Interviewer: The starting design is a nanobody against a bacterial EcoEI R protein C-terminal domain-containing protein.

Target: MPVRSNPARARARLEELLKGIAALRGSGPNPFDYDLWENRAREVLEAMYGPDSPEFARYAEAVLKRGRLPGVRGLEENMTLNIHGPWGILARLDRAETVLRQLLAELPSA

Nanobody: QVQLQESGGGSVQAGGSLKLSCAASGRTEGIIFMGWFRQAPGQDREFVATIDWEGDADYADSVKGRFTISRDNAKNTGYLQMNSLKPEDTAVYYCAALRLRRTRYYGSRKYWGQGTQVTVSS

The predicted pose of the binder on its target:
């Protein structure tokens, strides 16, 4: 796990992702900038922890939930990603921030 | 494999109107969002507008009330009606689409058009 061998770099990457959330909130909700941030976040967390890690799973459950969401209707291919509501972009950013701050607090000391 | 082609750009005096079009071709099923971005010289790309599968739209604050995004699902085409244009709206305008990827977790793939120039003179 790269986190244990380079905790200062891991801290910097998590802080960068948190800055991105603040920027998205400041610019208002849009799915394209959210998608750009989330793809970067997914890449960073996969590299830090591995795709099968409990840390990545926490992020995925908070942010990447697939299939029918509360308040969403239709088949998987017809699903609409809501901008607002409990599984909209803003709620996903709130949960993502919570997970990222937990991971930041859990980083090993140098 | 989604191709996006913008059209409708051009030059207009301040206060004028333009309508941009974005025709999607290829694997267009599963496009959940269409949107517009713009980039002025020396600036970062800026979000303008988005519209989802159900027709719900959202806008950057700088264009609210002046721009209207729409889509025609039968033609696989998105539109941006731009009214009350200002010199600050001068930019290359890019169409974008997010297509849902079928993976274990939610995912999407972003596609871009080549851009169309909009120039608004004083």
């Amino acid at each position: 796990m790269p986190v244990r061998s380079n905790p200062a770099r891991a801290r910097a990457r998590l802080e960068e992702l948190l800055k991105g959330i603040a920027a998205l909130r400041g610019s208002g909700p849009n799915p394209f900038d959210y998608d750009l941030w989330e793809n970067r976040a997914r890449e960073v967390l996969e590299a830090m922890y591995g795709p099968d890690s409990p840390e990545f799973a926490r992020y995925a459950e908070a942010v990447l939930k697939r299939g029918r969401l509360p308040g969403v209707r239709g088949l998987e291919e017809n699903m609409t990603l809501n901008i607002h509501g409990p599984w909209g972009i803003l709620a996903r950013l709130d949960r993502a921030e919570t997970v990222l701050r937990q991971l930041l607090a859990e980083l090993p000391s140098a | 494999q989604v191709q996006l082609q913008e059209s409708g750009g051009g030059s207009v005096q301040a206060g004028g109107s333009l309508k941009l079009s974005c025709a999607a071709s290829g694997r267009t099923e599963g496009i959940i969002f269409m949107g517009w971005f713009r980039q002025a010289p020396g600036q970062d790309r800026e979000f303008v507008a988005t519209i989802d599968w159900e027709g719900d739209a959202d806008y950057a604050d700088s264009v609210k009330g002046r721009f209207t995004i729409s889509r025609d699902n039968a033609k696989n085409t998105g539109y941006l009606q731009m009214n009350s244009l200002k010199p600050e709206d001068t930019a290359v305008y890019y169409c974008a689409a997010l297509r849902l990827r079928r993976t274990r977790y939610y995912g999407s793939r972003k596609y871009w058009g080549q851009g169309t120039q909009v120039t608004v003179s004083s």

How does it sit?

Designer: Numbering each chain sequentially, binder Phe33, Phe37, Ala96, Leu98 and Lys110 surround target Phe32, while CDR3's Tyr105 and Tyr106 reach target Leu64. All structures and outcomes here are computed and await experimental testing.

Interviewer: What about changing the binder's phenylalanine 33 to glutamine, aspartate 52 to asparagine, tryptophan 53 to methionine and aspartate 56 to histidine?

Designer: A predicted gain, making this the running best. Gln33 gives up packing on target Phe32 but hydrogen-bonds to target Leu81's backbone. Target Asn82 gains a hydrogen bond from Asn52 and packing from His56. Amides may suit this loop's polar groups, though the pose moves and no substitution is isolated.

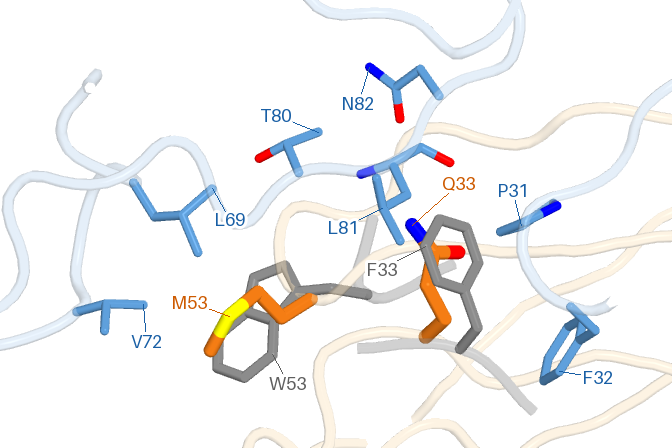
Phenylalanine 33 to glutamine and tryptophan 53 to methionine, old side chains gray and new orange, with target Val72 and Leu81 in blue. The close-ups each come from a single predicted structure, whose polar contacts are dashed; only those that persist from model to model count as bonds in the text.

Interviewer: Glutamate 54 to valine and histidine 56 to valine?

Designer: The predicted effect is negative. Position 54 contributes little contact either way, but Val56 only grazes target Asn82, so losing histidine's packing may matter.

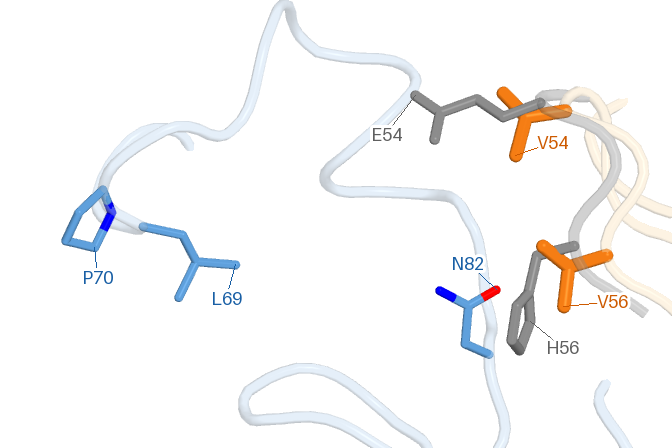
Valines 54 and 56 with target Pro70 and Asn82.

Interviewer: Isoleucine 32 to phenylalanine, threonine 50 to tyrosine, aspartate 58 to asparagine and alanine 97 to tyrosine?

Designer: A large predicted loss, with no reliable pose. Thr50 sits against target Pro31, where a ring may not fit, though any of the four could contribute.

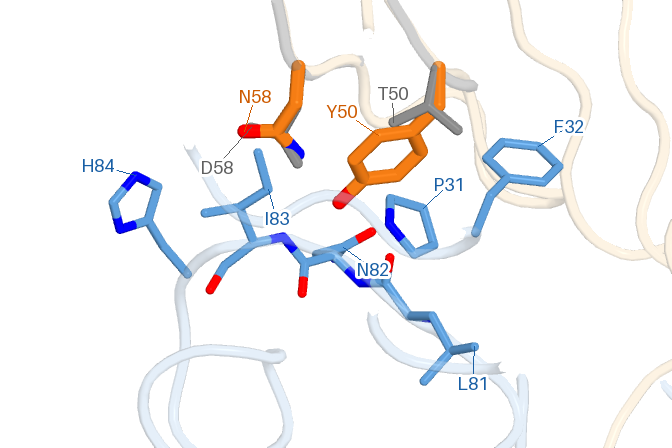
Tyr50 and Asn58 substitutions overlaid on the earlier pose, with target Pro31 and Ile83.

Interviewer: Serine 108 to glycine?

Designer: Essentially no predicted change, so serine stays. The pose adjusts, and glycine's backbone takes over the hydrogen bond to target Asp35.

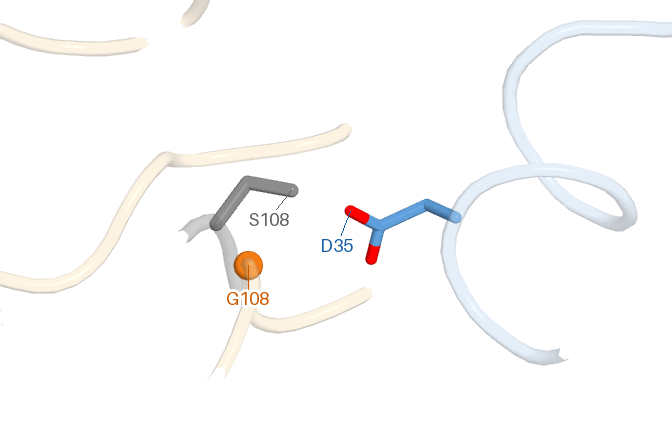
Serine 108 to glycine beside target Asp35.

Interviewer: Glutamate 29 to serine, glutamine 33 to isoleucine, threonine 103 to aspartate and arginine 104 to asparagine?

Designer: This candidate is expected to be a weaker binder. Ile33 loses the hydrogen bond to target Leu81, and Asn104 loses arginine's bonds to target Pro51 and Asp52. Either could matter.

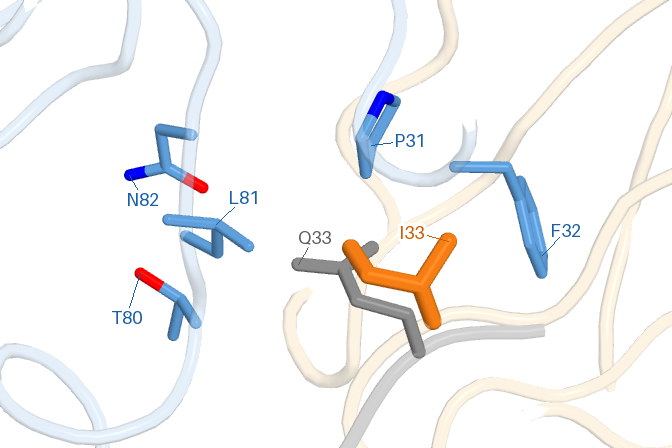
Glutamine 33 to isoleucine near target Pro31 and Leu81.

Interviewer: Serine 108 to histidine?

Designer: The predicted effect is positive, and it carries forward. Histidine keeps the hydrogen bond to target Asp35 and also packs against that residue and target Leu81, plausibly filling space serine leaves empty.

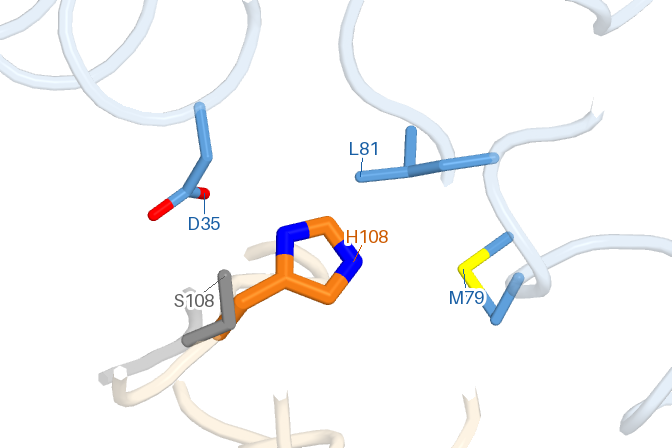
Serine 108 to histidine with target Asp35 and Leu81.

Interviewer: Leucine 98 to tryptophan, tyrosine 105 to tryptophan and lysine 110 to serine?

Designer: A large predicted loss, leaving the placement uncertain. The tryptophans may crowd existing contacts at target Pro31 and Phe56, while serine may fall short of target Phe32.

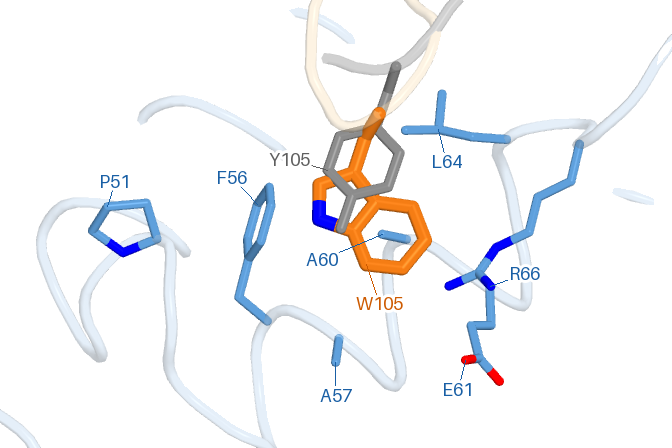
Tyrosine 105 to tryptophan near target Phe56 and Leu64.

Interviewer: Isoleucine 32 to tryptophan, glycine 35 to alanine, threonine 50 to isoleucine and leucine 100 to phenylalanine?

Designer: The predicted effect is strongly negative, without a dependable pose. All four add bulk near target Pro31, Phe32 or the Met79 loop, suggesting overcrowding.

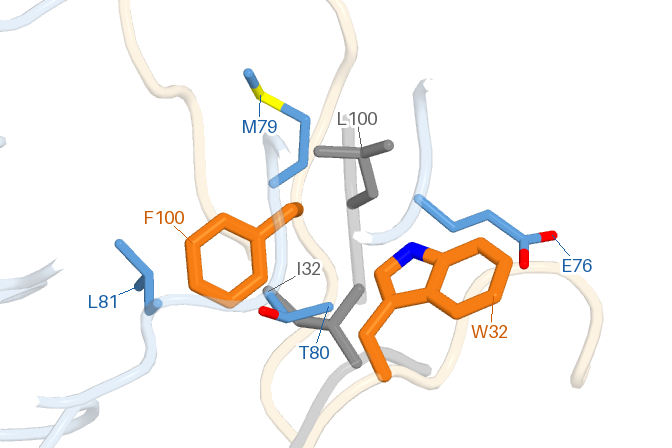
Trp32 and Phe100 substitutions overlaid on the earlier pose, with target Met79 and Leu81.

Interviewer: Glycine 30 to arginine and lysine 110 to arginine?

Designer: A predicted gain, and both stay. Arg110 still packs against target Phe32, trading a hydrogen bond for a salt bridge with target Asp35. Arg30 brushes target Glu77. Both may benefit from reaching acidic side chains.

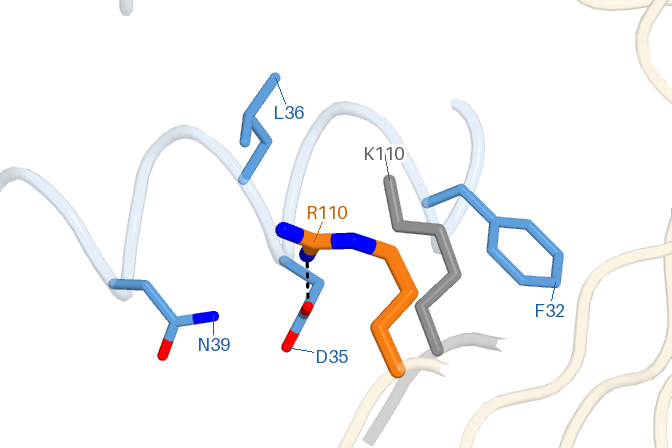
Lysine 110 to arginine beside target Phe32 and Asp35.

Interviewer: Glutamate 54 to asparagine, alanine 96 to phenylalanine and tyrosine 106 to glutamate?

Designer: This is expected to be a much weaker binder, with no trustworthy pose. Glutamate probably cannot replace Tyr106's packing against target Leu64, Met79 and Arg92, and Phe96 may collide with target Phe32.

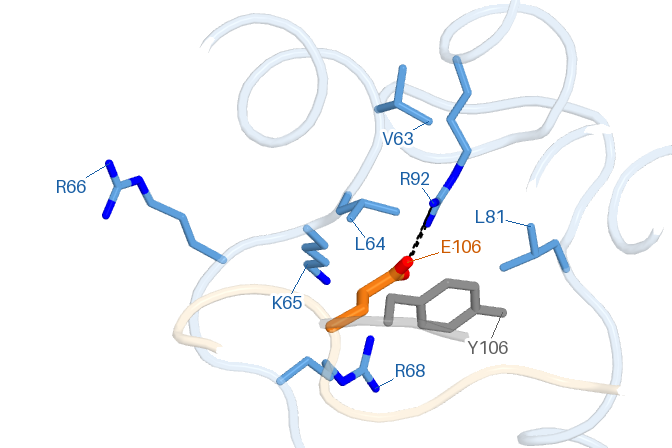
Tyrosine 106 to glutamate near target Leu64 and Arg92.

Interviewer: Leucine 98 to isoleucine and tyrosine 105 to proline?

Designer: The predicted effect is neutral, so neither is kept. Pro105 abandons target Phe56, Ala60 and Leu64. New contacts elsewhere in the shifted pose may compensate.

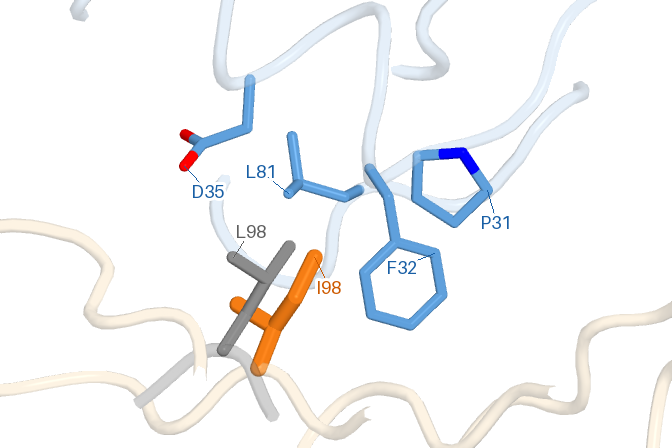
Leucine 98 to isoleucine near target Pro31 and Phe32.

Interviewer: And leucine 98 to isoleucine alone?

Designer: Again little predicted change, and leucine stays. Isoleucine preserves the hydrophobic packing on target Pro31 and Phe32, exchanging target Asp35 for Leu81.

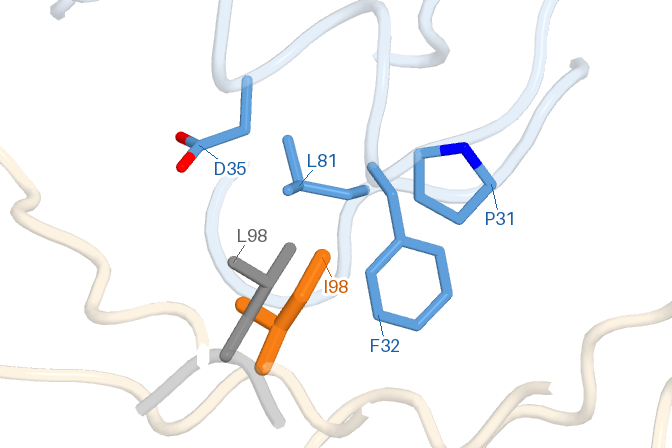
Leucine 98 to isoleucine with target Asp35 and Leu81.

Interviewer: Leucine 98 to lysine?

Designer: A large predicted loss. Lysine still touches target Phe32 and Asp35, but loses target Pro31 as the pose moves. Burying a charge there without a salt bridge is probably costly.

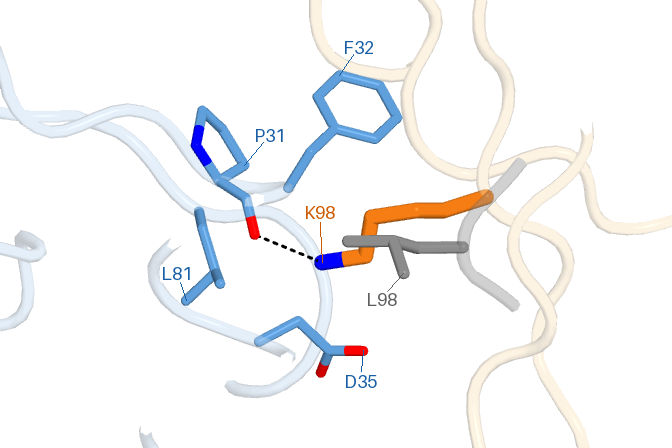
Leucine 98 to lysine near target Phe32 and Asp35.

Interviewer: Isoleucine 32 to tyrosine, methionine 53 to tyrosine, alanine 96 to methionine and arginine 104 to glutamine?

Designer: The predicted effect is strongly negative, and no convincing pose emerges. Of the original four, only Ala96 packs firmly, against target Phe32. Methionine may be too long there, but the cause is unresolved.

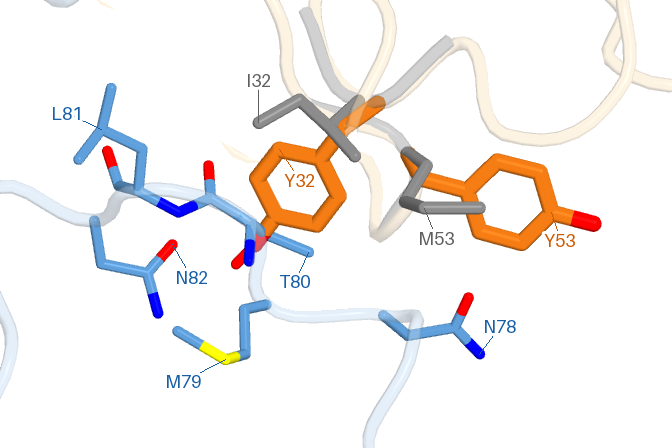
Tyr32 and Tyr53 substitutions overlaid on the earlier pose, with target Met79 and Thr80.

Interviewer: Aspartate 58 to leucine, alanine 96 to valine and histidine 108 to valine?

Designer: This candidate is expected to be a stronger binder and becomes the running best. Leu58 packs against target Asn30 and Ile83, where aspartate made scant contact, and Val96 stays against target Phe32. Added hydrophobic packing may outweigh losing His108's hydrogen bond to target Asp35.

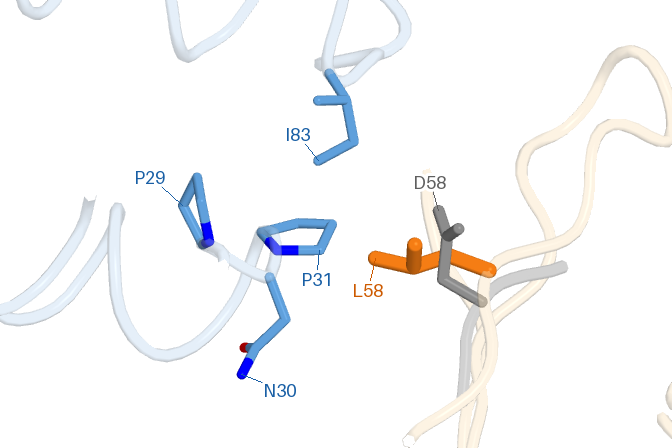
Aspartate 58 to leucine with target Asn30 and Ile83.

Interviewer: Glutamine 33 to tryptophan, glutamate 54 to tyrosine, tyrosine 105 to serine and tyrosine 106 to glutamate?

Designer: A large predicted loss, with no reliable placement. Both rings against target Leu64 disappear. Since an earlier candidate tolerates losing Tyr105, Tyr106 seems the more important.

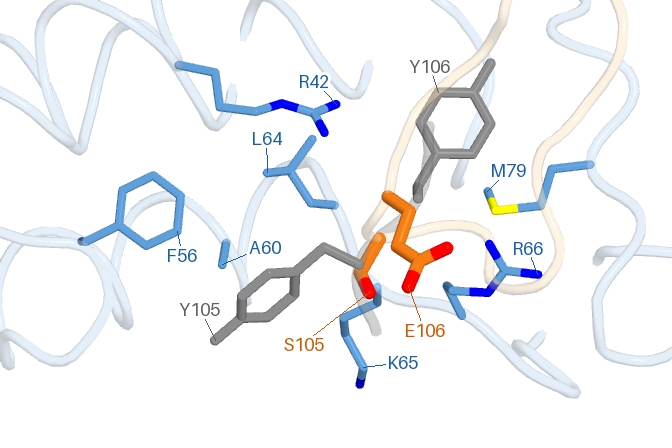
Ser105 and Glu106 substitutions overlaid on the earlier pose, with target Arg42 and Leu64.

Interviewer: Arginine 30 to aspartate and glutamine 33 to tryptophan?

Designer: The predicted effect is negative. Trp33 adds contacts with target Leu81, but Asp30 loses the salt bridge Arg30 now makes with target Glu77. The charge reversal may be responsible.

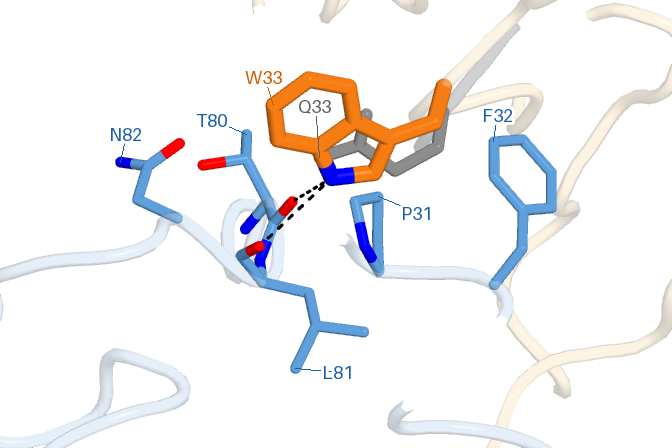
Glutamine 33 to tryptophan near target Thr80 and Leu81.

Interviewer: Histidine 56 to alanine and leucine 98 to valine?

Designer: A large predicted loss, with the pose in doubt. His56 only skims target Asn82, so valine's shorter reach toward target Pro31 and Phe32 is a plausible, unproven cause.

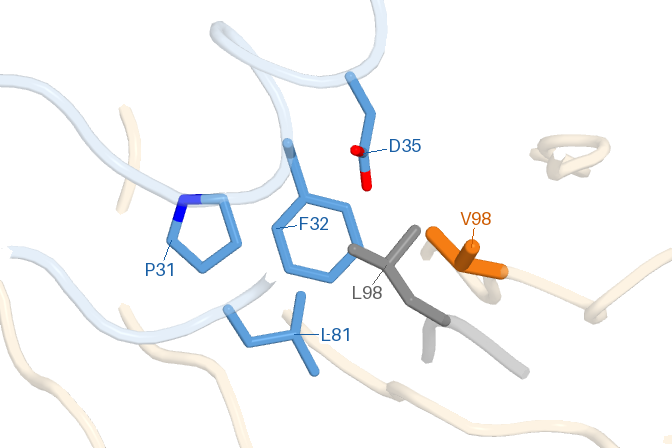
Leucine 98 to valine beside target Pro31 and Phe32.

Interviewer: Which design is best overall?

Designer: The candidate that introduces Leu58, Val96 and Val108, retaining Arg30, Gln33, Asn52, Met53, His56 and Arg110. It shows a large predicted gain over the start, with a confidently modelled interface.

Its sequence: QVQLQESGGGSVQAGGSLKLSCAASGRTERIIQMGWFRQAPGQDREFVATINMEGHALYADSVKGRFTISRDNAKNTGYLQMNSLKPEDTAVYYCVALRLRRTRYYGVRRYWGQGTQVTVSS

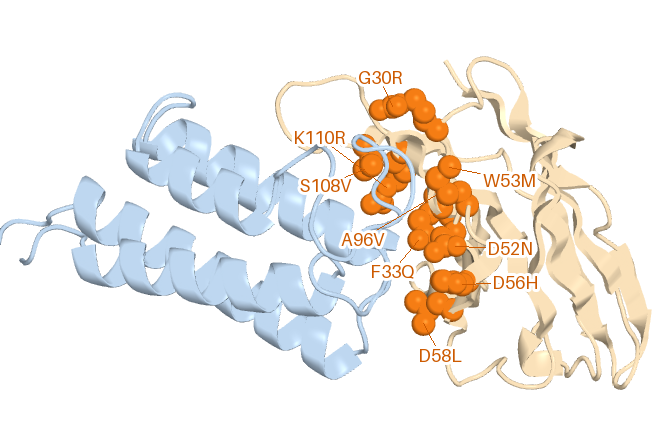
The final complex, target pale blue and binder pale orange, with substituted side chains as orange spheres.

Interviewer: What does this target want from a binder?

Designer: The predictions favor fitted hydrophobic packing around target Pro31 and Phe32: binder Phe37 and Phe47, leucine or isoleucine at 98, and compact residues at 50 and 96, with Leu58 reaching target Ile83. Around that core, they favor amides at 33 and 52 for the target's Thr80 to Asn82 loop, arginines at 30 and 110 for target Glu77 and Asp35, and Tyr106 against target Leu64. Binder positions 105 and 108 look more forgiving.

They disfavor lysine at 98 and, less certainly because those substitutions come in groups, acidic residues at 30 or 106 and several bulky additions around the core.